# Fitting a minibinder to a Tudor domain protein

The surface this binder covers is a set of beta strands and their neighboring loops, where hydrophobic side chains lie among charged and polar ones. It belongs to a hypervirulence associated protein TUDOR domain-containing protein from Nostocales, and the sequence shown may be one domain of it.

Target sequence: MHTPKTFPIGERVLILHPAYVAGKIGVVRAQEILSDGQPSGRWLIEIDSENIIVSLTANEFQVIIR

Starting minibinder, 92 residues: LKIKYSIEITLYENENGEPYLMIEMNFLDKNGNPRYLMFVYFIEEDKLYPVPREPYNDFSGLSDEEKEEIYKIVIEELKKDLEKREKEKLLQ

Modelled complex:
Amino acid sequence: MHTPKTFPIGERVLILHPAYVAGKIGVVRAQEILSDGQPSGRWLIEIDSENIIVSLTANEFQVIIR
Amino acid sequence: LKIKYSIEITLYENENGEPYLMIEMNFLDKNGNPRYLMFVYFIEEDKLYPVPREPYNDFSGLSDEEKEEIYKIVIEELKKDLEKREKEKLLQ
């Protein structure tokens, strides 16, 4: 059983997938919650250059390690 | 232009306590095809973001007239929702 990954709000990430946003830098804004109140397993990531938010699984982005 | 739609707006807080609204809009485009758009509004920032959920449910294939009307609807419904939430807060 894997420990659920969490990411602090404001964390900078490199987007790996899907292709239309891959390679862009994002910022974690929220854990996505479904209308039934359950976490979706996705995170809301703001794309600095696009003024959009994308909904990604933890496998679709990577924390930028300094 | 009249767009047939339904909209659901849900209040959330992120881990830092920042309130945001998730806005889900289902509508029929000008060809009668069902479409879905999602937006997120961060209340304290007063900033609305589109959230492309899948490549097929972005603004692709919508006319400029449809896009304008969609944003008009979203902003009007968001304003109504915010006013309603403020009234409910005052009654508590």

All structures and outcomes here are computed rather than measured. Each mutant is made from, and compared with, the best design so far, called the template. Residues belong to the binder unless identified as the target's.

## Y to L at position 49, R to F at position 85

Is this mutant predicted to be a stronger binder than the template, or a weaker one?

Stronger, and it becomes the template. On strand 4, L49 gives up tyrosine's hydrogen bonds to target R29 and E46 but still lies against target E46, N51, I52 and I53, while K47 gains a salt bridge to target E46. Hydrophobic packing may suffice here, though the swap at helix position 85, away from the interface, could share the credit.

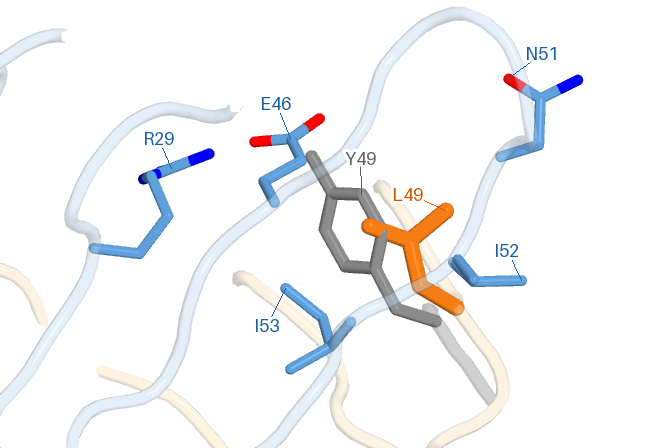
Y to L at position 49, old side chain gray and new orange, with target R29, E46 and I53 in blue. Throughout, dashed lines are the polar contacts of just the one model drawn; a bond that most other predictions lack is treated as absent in the text.

## Y to F at position 12, E to F at position 15, N to I at position 16

Is it true that these swaps leave predicted binding unaffected?

No, it drops. On strand 1, F12 lacks the hydroxyl that bonds to the backbone of target I33. Loop residues F15 and I16 both rest on target I9, apparently without compensating.

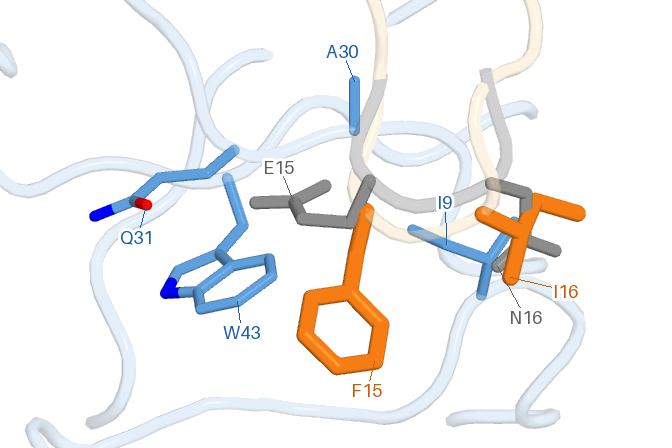
E to F at position 15 and N to I at position 16, near target I9 and W43.

## Y to H at position 12, E to L at position 15, P to L at position 52

Do these swaps reduce affinity for the target?

No, modelled affinity increases, and all three are kept. H12 preserves the bond to target I33, and L15 settles against hydrophobic target I9 and W43. On strand 4, L52 reaches target V54 and forms backbone hydrogen bonds with target I53 and S55, plausibly helped by the amide hydrogen that proline lacks.

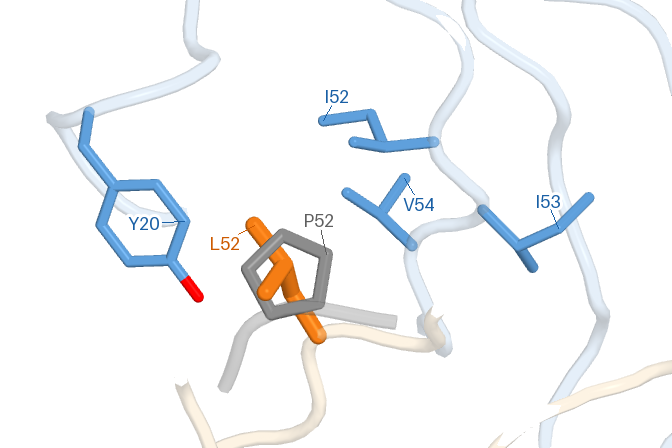
P to L at position 52, with target Y20, I52, I53 and V54.

## E to Y at position 45, L to F at position 52

Would this mutant bind less well than the template?

No, about as well in the prediction, so the template stays. Loop position 45 loses its salt bridge to target R29. F52 loses touch with target V54 but keeps both backbone bonds, suggesting some freedom in its side chain.

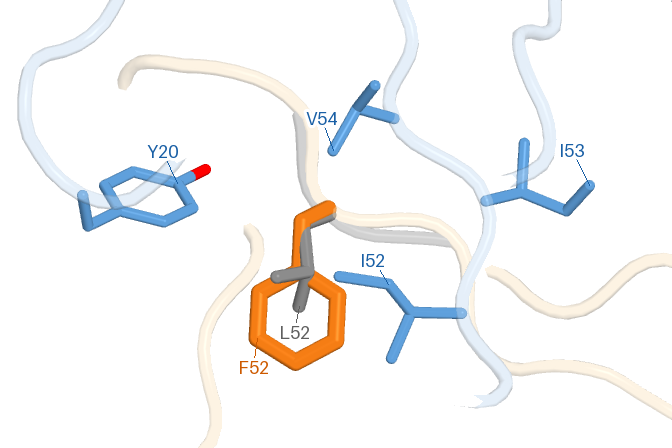
L to F at position 52, with target Y20, I52 and V54.

## E to D at position 45, P to M at position 50

True or false: these swaps favor binding?

False; they are predicted to disfavor it. D45 still pairs with target R29, but M50 on strand 4 loses the backbone bond to target I53. Proline's rigid ring may hold the strand in a shape suited to pairing.

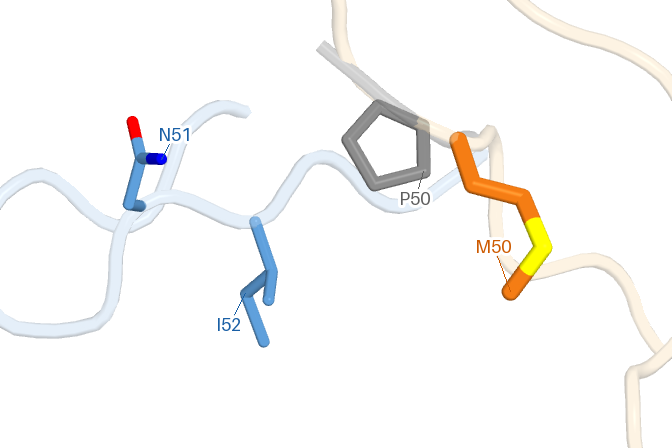
P to M at position 50, beside target N51 and I52.

## E to D at position 8, P to D at position 50, V to L at position 51

Which better describes this mutant, a stronger binder or a weaker one?

Far weaker, as computed. In the template, E8 on strand 1 meets target S35, while P50 and V51 engage target I53. The mutant cannot be placed reliably, so losing proline is only a suspected cause.

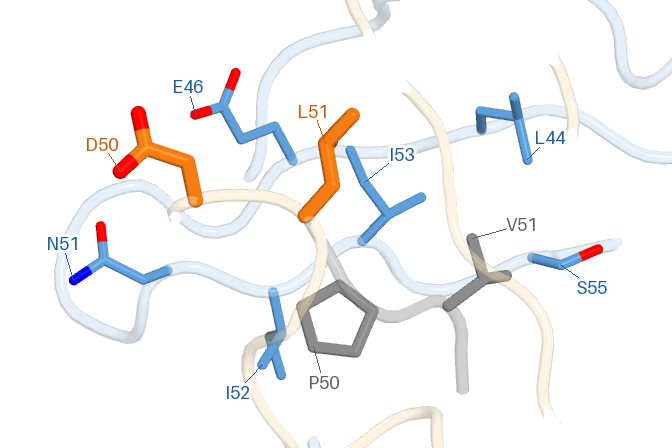
V to L at position 51 and P to D at position 50, overlaid on the template's pose near target L44 and I53.

## H to Y at position 12, M to R at position 38

Is it true that this pair leaves binding unaffected?

Yes, predicted binding is essentially unchanged, and neither swap is kept. Y12 adds a hydrogen bond to the backbone of target L34, and R38 on strand 3 forms a salt bridge with target E32. Losses elsewhere, including the E8 and T10 contacts with target S35, may offset these gains.

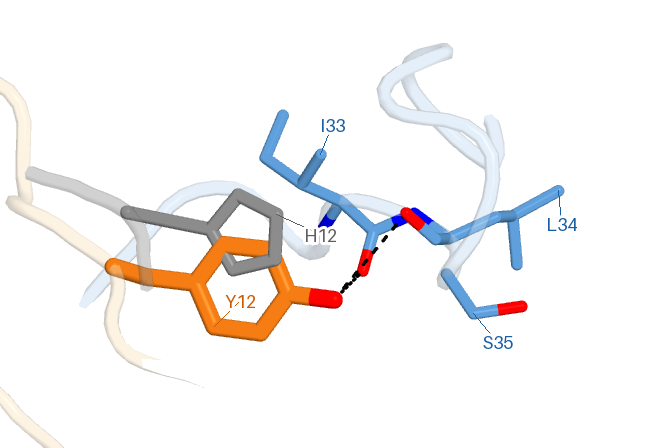
H to Y at position 12, with target I33, L34 and S35.

## L to E at position 15, Y to E at position 20, E to A at position 24

Does this combination reduce affinity?

Yes, predicted affinity falls sharply, and no dependable bound structure emerges. The swaps remove the leucine on target I9 and W43, plus strand 2 side chains that hydrogen-bond to target Q31 and S35. Placing charges against nonpolar target I9 and A30 is probably costly.

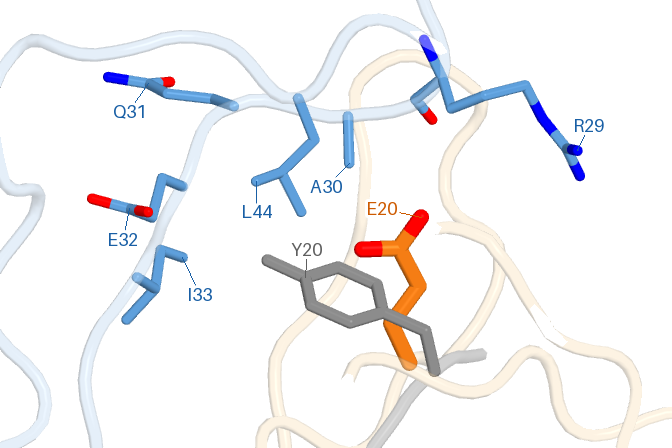
Y to E at position 20, overlaid on the template's pose near target A30, Q31 and L44.

## Y to F at position 20, E to K at position 68, E to K at position 86

Would this mutant bind the target less well?

No, it is expected to bind better, and it becomes the template. F20 stays on target A30 without the hydrogen bond to target Q31, and H12 loses its bond to target I33. Both lysines sit on the helix, outside the interface, so contacts do not explain the gain.

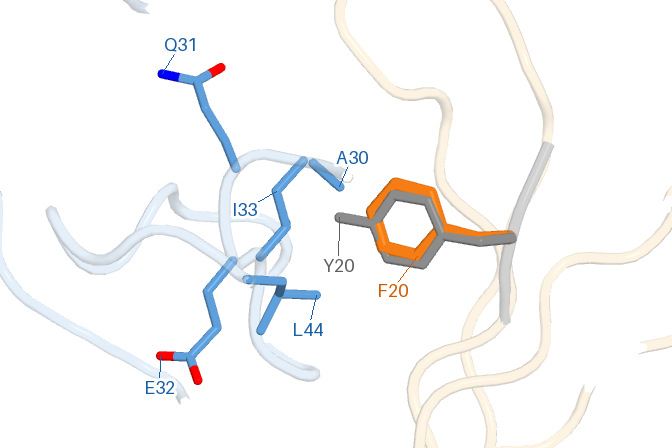
Y to F at position 20, with target A30, Q31 and L44.

## F to E at position 42, L to Y at position 49, L to V at position 52

True or false: relative to the template, these swaps favor binding?

False; modelled binding is far weaker. On strand 3, E42 gains a salt bridge to target R29 but abandons target I53 and sits near the like charge of target E46. Smaller V52 loses target V54. These costs may outweigh the hydrogen bond from Y49 to target E46.

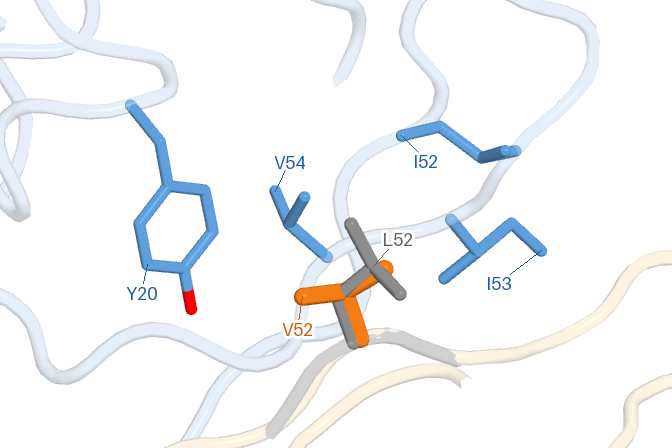
L to V at position 52, with target Y20, I53 and V54.

## L to I at position 28, I to V at position 43, Y to G at position 56

Is this mutant a stronger binder than the template, or a weaker one?

Stronger in the prediction, and the swaps carry forward. Position 28 lies on strand 2 and the others in loops. None holds a lasting contact with the target before or after, so the interface offers no explanation.

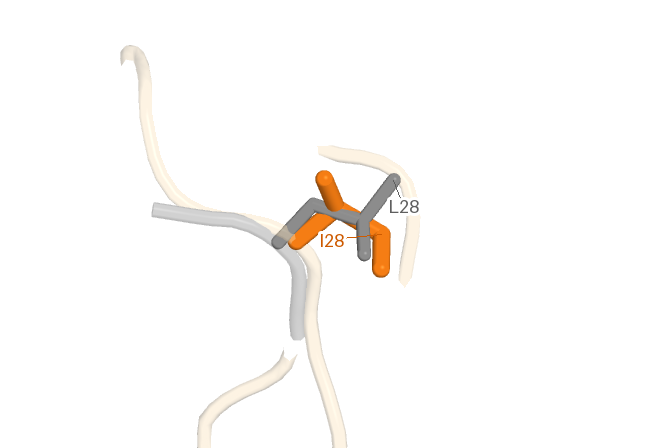
L to I at position 28, with no target residue near enough to draw.

## E to Y at position 8, F to Y at position 42

Is it true that these tyrosines leave binding unaffected?

No, computed binding drops. Y8 still meets target S35, and Y42 still covers target R29 and I53, although V40 slips off target L44. The extra hydroxyl at position 42 may disturb nearby packing, but the contacts say little.

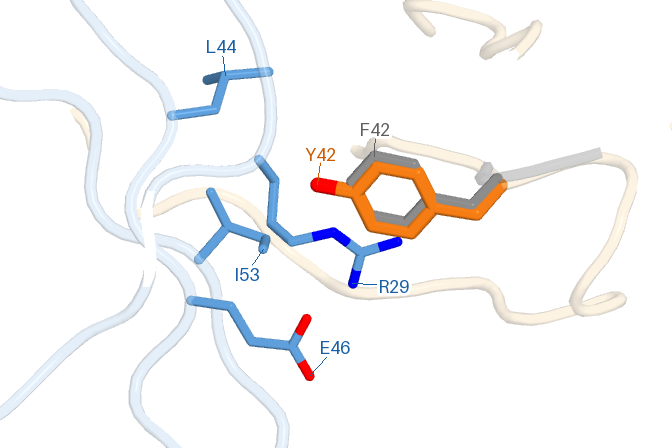
F to Y at position 42, with target R29, L44, E46 and I53.

## E to Y at position 8, N to H at position 14, V to M at position 51

Do these swaps reduce the binder's affinity?

Yes, predicted affinity decreases greatly. N14 on strand 1 fits against target I9 and A30 and bonds to the backbone of target R29; bulkier H14 engages target Q31 and I33 instead. Positions 8, 10, 12 and 15 lose contacts, suggesting a displaced strand. M51 remains on target I53.

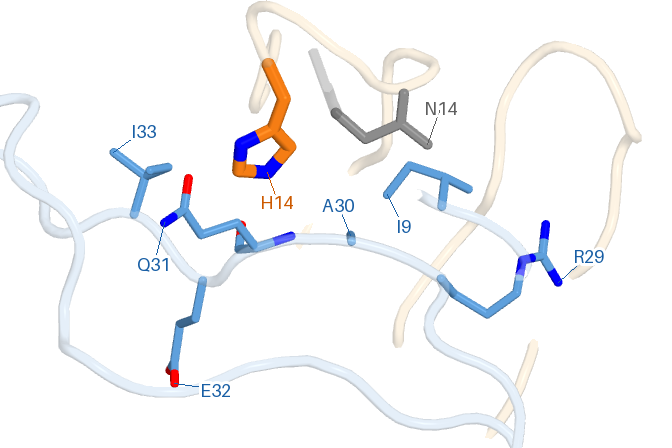
N to H at position 14, with target I9, R29, Q31 and I33.

## E to N at position 8, F to Y at position 42

Would this mutant bind less well than the template?

Yes, less well as modelled. N8 only grazes target S35. Y42 keeps its partners, but V40 again leaves target L44. The repeat casts suspicion on Y42, though position 8 changes both times.

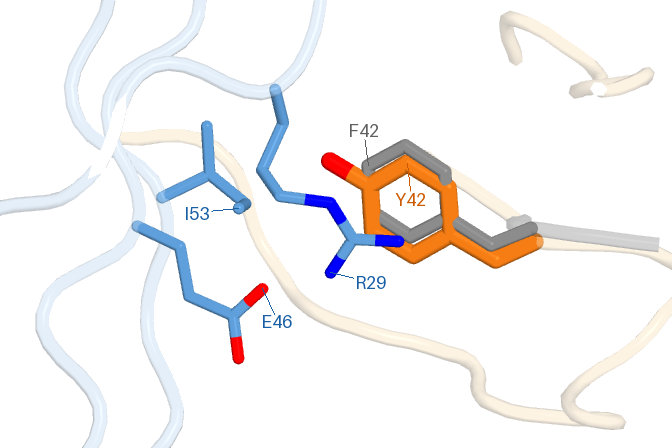
F to Y at position 42, with target R29, E46 and I53.

## N to D at position 26, V to A at position 40, V to I at position 51

True or false: this combination favors binding?

False; predicted binding is about the same, and the template stays. On strand 3, small A40 hardly reaches target L44 and I53, while larger I51 now touches both, perhaps filling in. Position 26, on strand 2, remains out of contact.

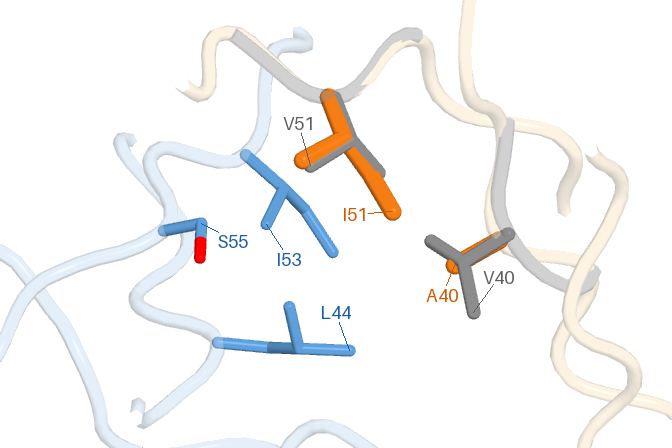
V to I at position 51 and V to A at position 40, with target L44 and I53.

## T to K at position 10, H to Y at position 12, V to H at position 51

Which fits this mutant better, stronger binder or weaker?

Weaker, by prediction. K10 and Y12 bond to the backbone of target S35 and L34 respectively, and H51 bonds to target S55. Yet E24, V40 and L52 each lose a contact. A bulky polar histidine may fit poorly beside target L44 and I53.

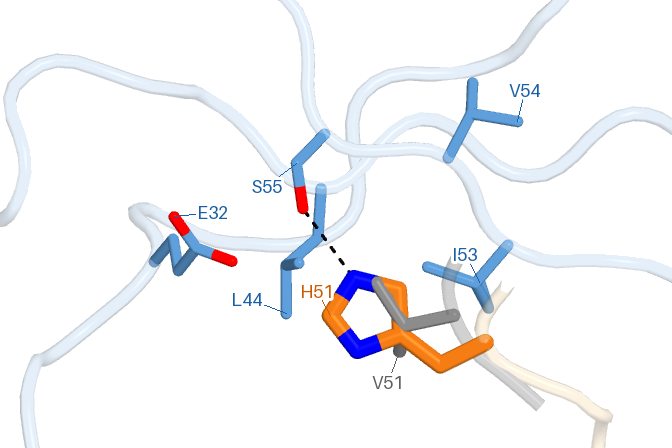
V to H at position 51, with target L44, I53 and S55.

## T to I at position 10, L to Q at position 15, L to E at position 49

Is it true that binding is unaffected by these swaps?

No, it is predicted to drop steeply. I10 stays on target S35. Q15 bonds to the backbone of target F7 but leaves target W43, and E49 loses target E46, possibly through repulsion. Polar residues seem poor substitutes for these leucines.

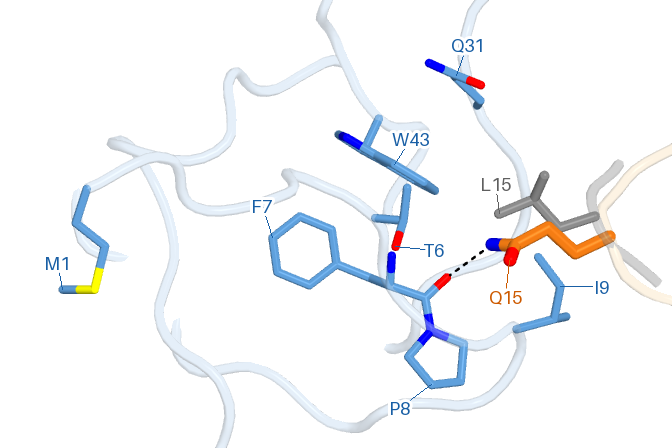
L to Q at position 15, with target F7, I9 and W43.

## M to R at position 38, L to A at position 52, R to Q at position 53

Does this set of swaps reduce affinity?

No, computed affinity seems steady, and the template stands. A52 keeps only the backbone bond to target I53. Q53 gives up a salt bridge to target E32 but escapes the like charge of target R42, and R38 takes over that bridge, which may balance the losses.

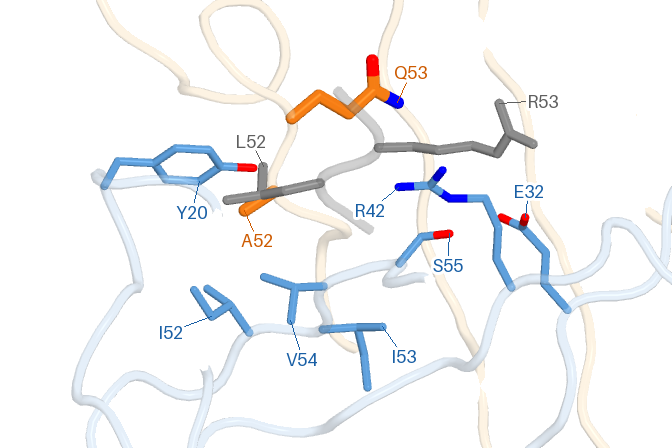
L to A at position 52 and R to Q at position 53, with target Y20, E32, R42 and I53.

## N to Y at position 16, P to N at position 50

Would this mutant bind the target less well?

Yes, far less well in the prediction. Y16 adds a bond to the backbone of target I9, but L15 loses target I9 and W43, perhaps crowded out. N50 loses the backbone bond to target I53, again suggesting a role for proline.

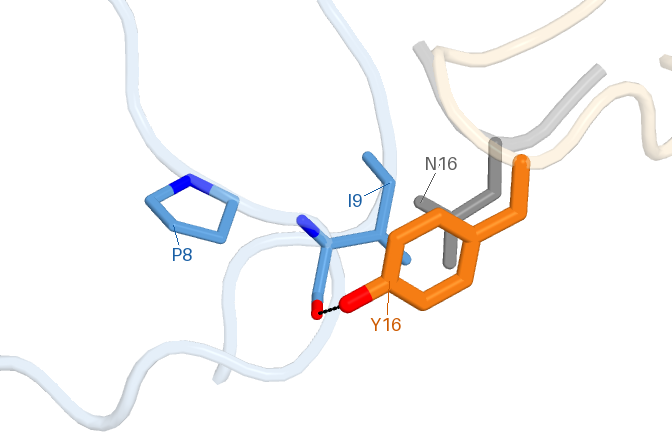
N to Y at position 16, beside target P8 and I9.

## What does this target want from a binder?

The best design is the template formed by the swaps at positions 28, 43 and 56. It carries H12, L15, F20, I28, V43, L49, L52, G56, K68, F85 and K86, and is predicted to bind far better than the start.

Final sequence: LKIKYSIEITLHENLNGEPFLMIEMNFIDKNGNPRYLMFVYFVEEDKLLPVLREPGNDFSGLSDEEKKEIYKIVIEELKKDLEKFKKEKLLQ

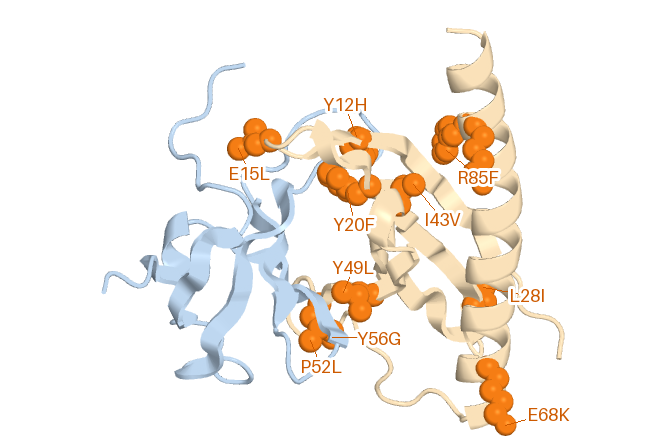
The final complex, target pale blue and binder pale orange, with side chains that differ from the start as orange spheres.

Because swaps always come in groups, each preference is an inference. The predictions favor backbone pairing between strand 4 and target I53 and S55, with proline at position 50 but not at 52, where leucine, phenylalanine and alanine all appear workable. Around target L44 and I53 they favor nonpolar side chains: V40, F42, L49 and a valine or isoleucine at 51.

Near target I9, A30 and W43, they favor compact N14 for its hydrogen bond, leucine at 15 and an aromatic ring at 20. Polar E8, T10 and E24 cover target S35.

Mutants that replace P50, enlarge N14, put tyrosine at 42 or put glutamate at 15, 20, 42 or 49 all fare worse in the predictions. Extra hydrogen bonds and salt bridges bring no dependable gain, especially when they cost hydrophobic packing or backbone pairing.